Mutating a minibinder against an Arachis Bet v I/Major latex protein domain

A helical tyrosine is the landmark of this site on the target, a Bet v I/Major latex protein domain-containing protein from Arachis. A 94-residue minibinder gathers hydrophobic side chains around that ring, pairing its second strand with a target strand and resting its third helix alongside.

Target sequence: MAISGKISVEVVIQVPASKFFHILAKEFHNIQNICERVHGANLHQGDDWHSTDSVKNWTCLVDGKVITCKEKIEAIDEEKKLIKYSLFDGDIGQNYKLFKCNVQVTETNNESASVKWTIEYEKITEDVKTPYGYLEFLEKGTVEVGDHLQKA

Starting binder: GEEIRTLEIFFPPSPDGTRNETVRIEIEIPESAYRKFLRVMAAYNAGRFDEVARLLKDDEDLFGLLIFAARRAPGDPALVERNIERVRREIEAQ

Folding the sequences together gives this model.
Amino acid sequence: MAISGKISVEVVIQVPASKFFHILAKEFHNIQNICERVHGANLHQGDDWHSTDSVKNWTCLVDGKVITCKEKIEAIDEEKKLIKYSLFDGDIGQNYKLFKCNVQVTETNNESASVKWTIEYEKITEDVKTPYGYLEFLEKGTVEVGDHLQKA
Amino acid sequence: GEEIRTLEIFFPPSPDGTRNETVRIEIEIPESAYRKFLRVMAAYNAGRFDEVARLLKDDEDLFGLLIFAARRAPGDPALVERNIERVRREIEAQ
Repeated sequence: MAISGKISVEVVIQVPASKFFHILAKEFHNIQNICERVHGANLHQGDDWHSTDSVKNWTCLVDGKVITCKEKIEAIDEEKKLIKYSLFDGDIGQNYKLFKCNVQVTETNNESASVKWTIEYEKITEDVKTPYGYLEFLEKGTVEVGDHLQKA
Repeated sequence: GEEIRTLEIFFPPSPDGTRNETVRIEIEIPESAYRKFLRVMAAYNAGRFDEVARLLKDDEDLFGLLIFAARRAPGDPALVERNIERVRREIEAQ
């Protein structure tokens, strides 16, 4: 596998795109109450979870290990339902020179949506694993948010 | 340099209803790793775990991809985890 690369996972869920996107854009702080693999999250810097000025601390279960990292929203496009994140420090910073994530939420019909997560990465060394565990974390979290929204 | 391929894998909803979502992955992967992964998946699906282990010797990254794919295939999750552990032990025995 190359030292730099891009991997993505797309999940089709049975909730409207706007409902799923609303969680990410307006209730991102609530992910820790919905997703089993999110052990905790808090603001490191700033006072608004959904602004580009804020930095979040995350504690998550990835590949059977508890990891930590910081996350910052780089851009939100509400019309396209696209969010771009940068991840850094903690376990991420120990392994990757660059770790960018984006989510594209797309309506497939009025009751279902496609949620596509893309990770762009550059490994510190070639011995670092491709971040399949982080992709799985995003996939499983997407299913959990979708299930949560179906019950509401 | 080696050409980069896109490996695309589609996972439909489970027939038994345990997973209702469709899942698709896309992975940028070198041509040699792509070809090797096809051989790995063929051996894995045939239950030839000694062959899987030989193919994956010193290739923890491609083993990670096998694990990702296997966990999303239909079937008994407990059996999938046992098969993954069998492959891991076979690799370590080499």

All structures and changes in binding described here come from computation, and none has been measured. Each variant is made from the best design so far, the incumbent, and compared with it. Mutations are always in the binder.

Variant 1. Does E21Y+R24N undermine what the starting design already does well? Prediction: No, it builds on it. Binder loop residue E21 lies near the like-charged target D147. Tyrosine removes that charge, stays against target V11 and V143, and hydrogen-bonds to target E139. On the binder strand, N24 keeps the backbone bond to target E10 but gives up the salt bridge, while T22 loses its backbone bond to target V12. The tyrosine plausibly outweighs these losses, though this pair does not separate the effects. Both mutations carry forward.

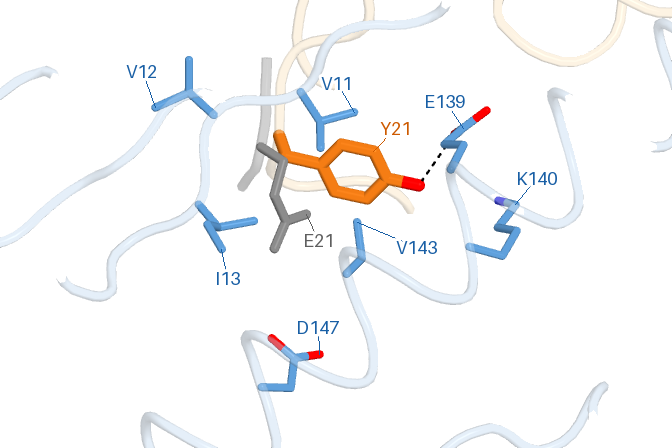
E21Y is shown near target V11, E139, V143 and D147, with the old side chain gray, the new one orange and target residues blue. Here and below, any dashes link polar atoms that lie close in one sampled model; the text counts only contacts that most of the models share.

Variant 2. After I27V+I29L, does the binder attach better than before? Prediction: No, about as before. Both positions are on the binder's second strand. The shorter V27 still touches target I7 but no longer reaches Y132, and L29 lets go of target M1. These hydrophobic contacts seem dispensable, and the incumbent stays.

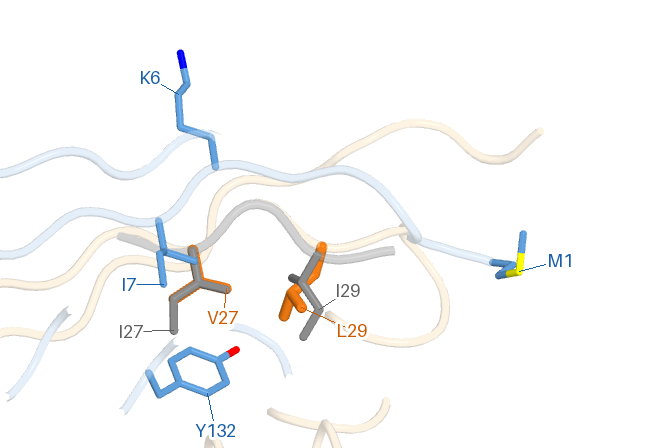
I27V+I29L is shown with target M1, K6, I7 and Y132.

Variant 3. Would I27F+L65I tighten or loosen the grip on the target? Prediction: Neither, likely. The larger F27 keeps target I7 and Y132 and extends to L135. On the binder helix, I65 meets target Y132 as leucine does, while R72 no longer rests against target E136. The added hydrophobic reach brings no clear net benefit, so neither mutation is kept.

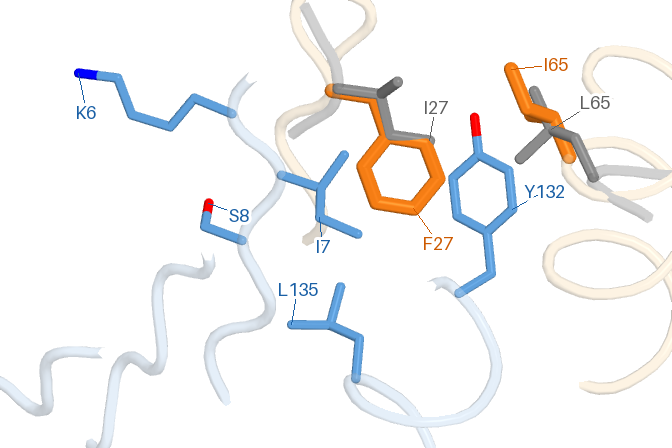
I27F+L65I is shown with target I7, Y132 and L135.

Variant 4. Hypothetically, would Y21H+T22D make binding worse or better? Prediction: Worse. Histidine preserves the hydrogen bond to target E139 and the contacts with V11 and V143, but the smaller ring no longer nestles against E139. Binder D22, like threonine, only grazes the target strand, though it brings a negative charge near target E10. Either mutation could be responsible, and both are dropped.

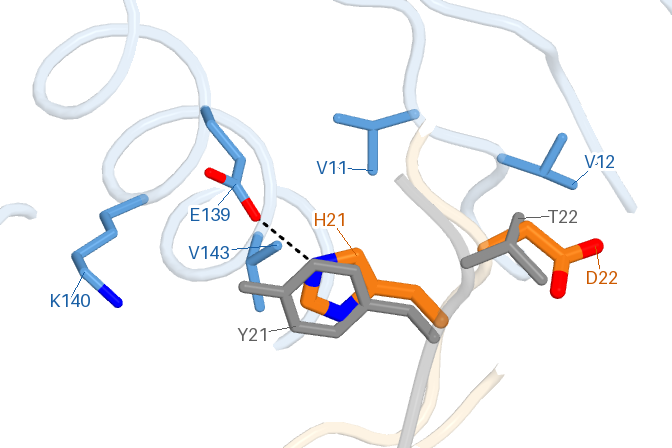
Y21H+T22D is shown with target V11, V12, E139 and V143.

Variant 5. Following P30W+G64M, how does the binder compare with the incumbent? Prediction: It binds comparably. On the binder strand, tryptophan lies against target M1 and A2, where proline only brushes A2. On the helix, M64 makes only glancing contact, much like glycine. Binder E60 gains a salt bridge to target K129, and binder E28 a hydrogen bond to the backbone of target K6. The contacts do not explain why these gains fail to help, and the incumbent stands.

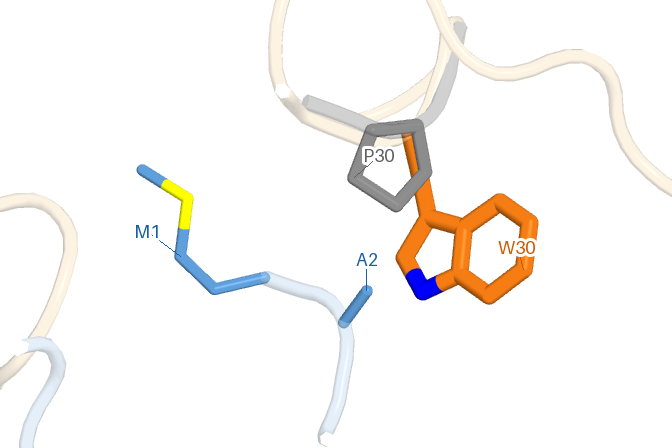
P30W is shown with target M1 and A2.

Variant 6. If Y21F were the only difference from the incumbent, would binding remain the same? Prediction: No, it would decrease sharply. Phenylalanine is tyrosine without the hydroxyl. It still sits on target V11 and V143, but loses both the hydrogen bond and the close contact with target E139. This suggests that a ring alone is not enough where a hydrophobic patch borders a carboxylate. Y21 stays.

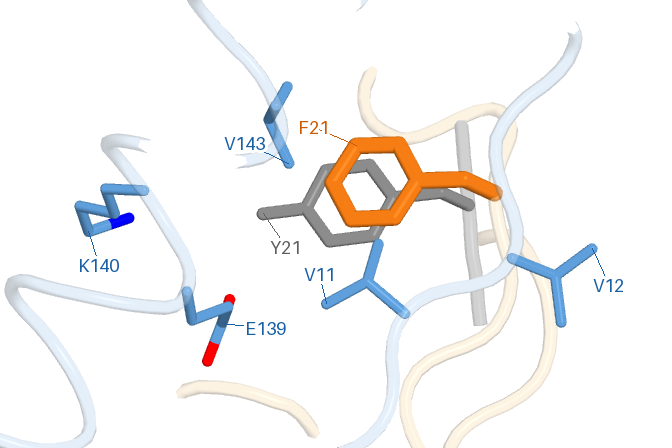
Y21F is shown with target V11, E139 and V143.

Variant 7. Does Y21R undermine what the incumbent does well? Prediction: Yes, severely. Arginine touches target V11 and V143 but, despite its positive charge, does not pair with E139. Binder V23 also loses touch with that glutamate. New contacts from binder T22 to target V12 and from binder R72 to target E139 apparently cannot compensate. A flexible charged chain seems a poor substitute for a rigid, hydroxyl-tipped ring, and it is not kept.

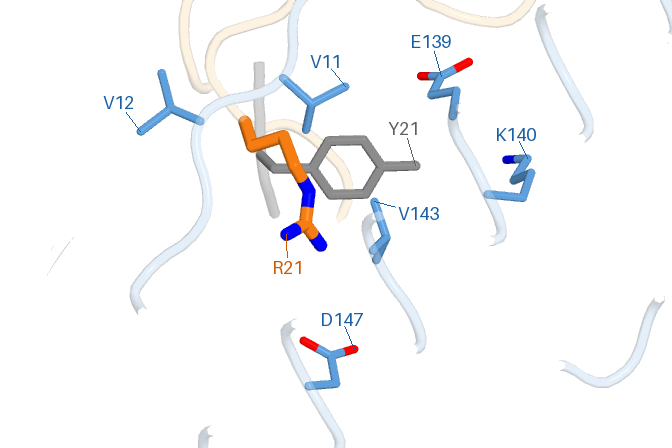
Y21R is shown with target V11, E139, V143 and D147.

Variant 8. Could you say whether the binder attaches better after N24M? Prediction: No, about as before. Methionine makes the same backbone hydrogen bond to target E10 as asparagine, and binder F68 picks up contact with target Y132. Strand pairing uses main-chain atoms, which probably explains the indifference to this side chain. N24 remains.

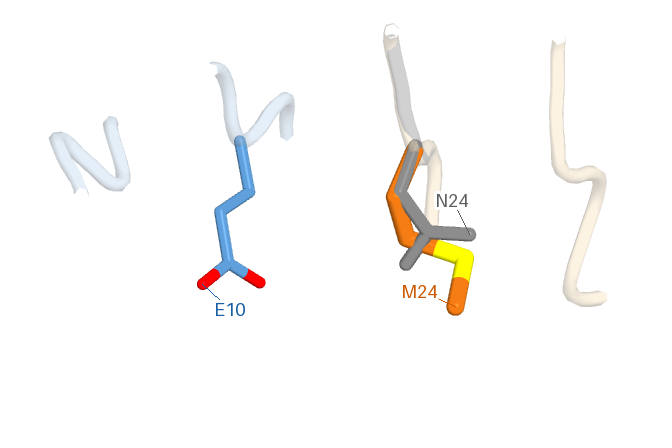
N24M is shown with target E10.

Variant 9. Would N24L+D59E tighten or loosen the grip? Prediction: Probably neither. Leucine also preserves the backbone bond to target E10, and binder loop position 59 has no lasting contact with the target as either acid. Elsewhere, binder E28 gains a hydrogen bond to the backbone of target K6, while binder R72 eases off target E136. The incumbent is unchanged.

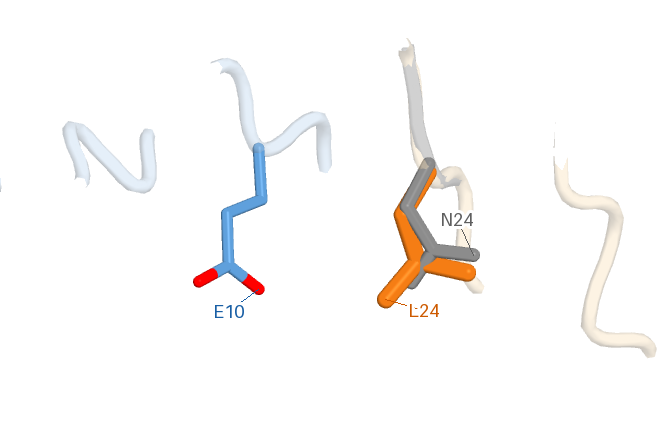
N24L is shown with target E10.

Variant 10. Would I27T make this binder worse at binding or better? Prediction: Neither better nor worse. Threonine is branched like isoleucine and suits a strand. It keeps the contacts with target I7 and Y132 and adds a hydrogen bond to Y132, while binder E28 adds one to target K6. The cost of partly burying a polar group may cancel the gain. I27 is retained.

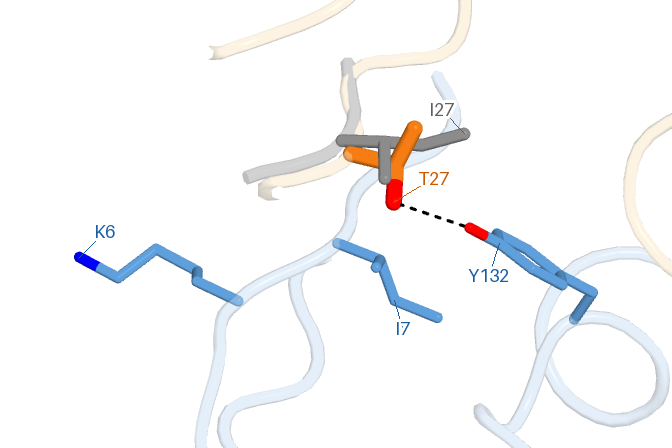
I27T is shown with target K6, I7 and Y132.

Variant 11. Following E28S+D61Y, how does binding compare with the incumbent's? Prediction: It is worse. On the binder strand, S28 loses the backbone pairing with target K6 and scarcely reaches it. On the helix, D61 forms a salt bridge with target K123 and hydrogen-bonds to the side chain and backbone of T130. Tyrosine gives up those bonds, though it still touches T130 and bonds through its backbone to target Y132. Binder E60 steps in at K123 and T130, apparently not well enough. Either mutation may carry the cost, and neither is kept.

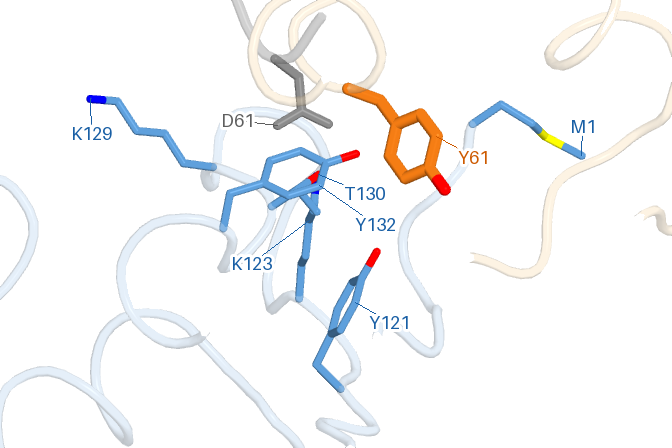
D61Y is shown with target K123, K129, T130 and Y132.

Variant 12. If D61Q were the only difference, would binding remain the same? Prediction: No, it would decrease. Glutamine hydrogen-bonds to target K123 and T130 and to the backbone of E126, V128 and T130, but being neutral it forms no salt bridge. Together with the previous variant, this suggests that the target loop prefers a short, charged partner, even when a longer one finds other bonds. D61 stays.

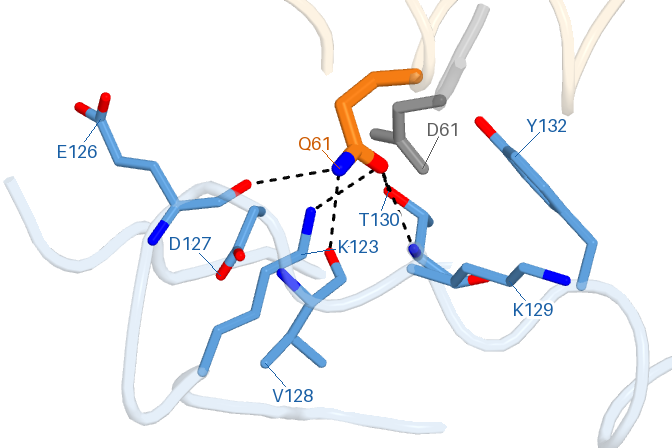
D61Q is shown with target K123, E126, V128 and T130.

Variant 13. Does R72S undermine the incumbent's strengths? Prediction: No, it builds on them. On the binder helix, arginine forms salt bridges with target E136 and E139 but sits near the positive K140. Serine gives up the bridges, removes the like charge and hydrogen-bonds to E139. Binder Y21 trades E139 for target I13, and binder T22 regains its backbone bond to target V12. Binder F68 replaces I25 against target V9. Relief of repulsion and a better-seated interface may both contribute. R72S carries forward.

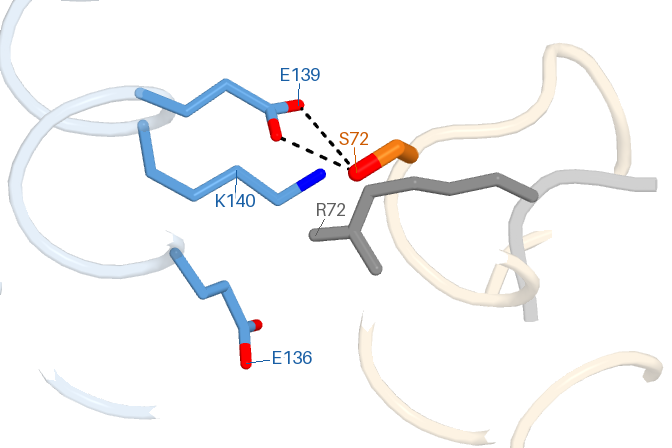
R72S is shown with target E136, E139 and K140.

Variant 14. Does the binder attach better after T22W+F68V? Prediction: No, it attaches less well. W22 keeps the backbone bond to target V12 and also leans on that residue. On the binder helix, F68 spans target V9, Y132, L135 and E136, whereas valine reaches only Y132. Losing that broad aromatic cover is the likelier cause, although it is not tested alone. Both mutations are dropped.

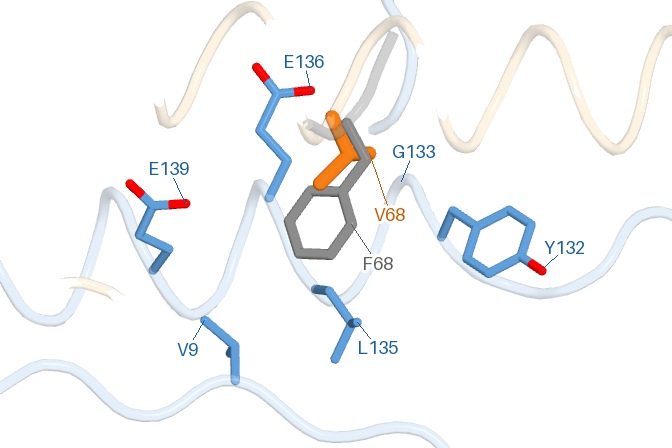
F68V is shown with target V9, Y132, L135 and E136.

Variant 15. Would T22E+N24R tighten or loosen the grip? Prediction: Neither, most likely. The backbone bonds to target V12 and E10 persist, and binder E22 adds side-chain contact with V12. The restored arginine does not recover its original salt bridge to E10. Both strand positions appear to work mainly through their backbones, and the incumbent stays.

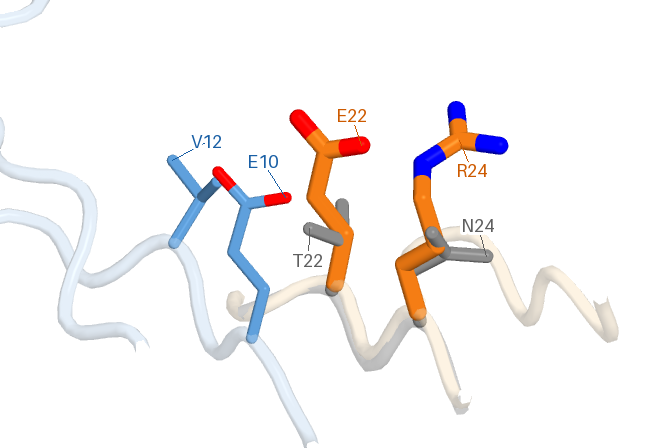
T22E+N24R is shown with target E10 and V12.

The best design overall is variant 13, which carries E21Y+R24N+R72S. It is predicted to bind far better than the start, with a confidently modelled interface.

Final binder: GEEIRTLEIFFPPSPDGTRNYTVNIEIEIPESAYRKFLRVMAAYNAGRFDEVARLLKDDEDLFGLLIFAARSAPGDPALVERNIERVRREIEAQ

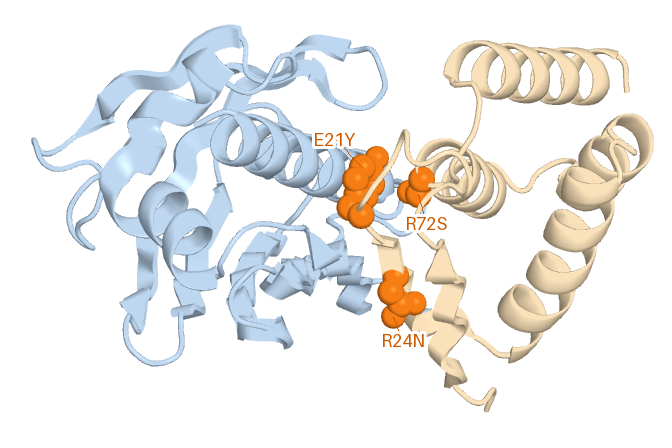
The whole final complex is shown with the target pale blue, the binder pale orange and the side chains of E21Y+R24N+R72S as orange spheres.

What does this target want from a binder? The predictions favor a strand whose positions 22, 24 and 26 pair with the backbone of target V12, E10 and S8, with binder E26 also bridging to target K116. Positions 24 and 27 accept varied side chains, and extra bulk at 30 and 64 brings no predicted gain.

They also favor tyrosine at binder position 21 over target V11 and V143, and a hydroxyl partner for target E139, supplied in the best design by a small, neutral serine at 72. Aspartate is preferred at 61, beside target T130, and probably a large aromatic at 68, covering target V9, Y132 and L135. The models argue against phenylalanine or arginine at 21, longer neutral residues at 61 and arginine at 72 near target K140. Less certainly, since these come in pairs, they discourage an acid or histidine at 21, serine at 28 and a small side chain at 68.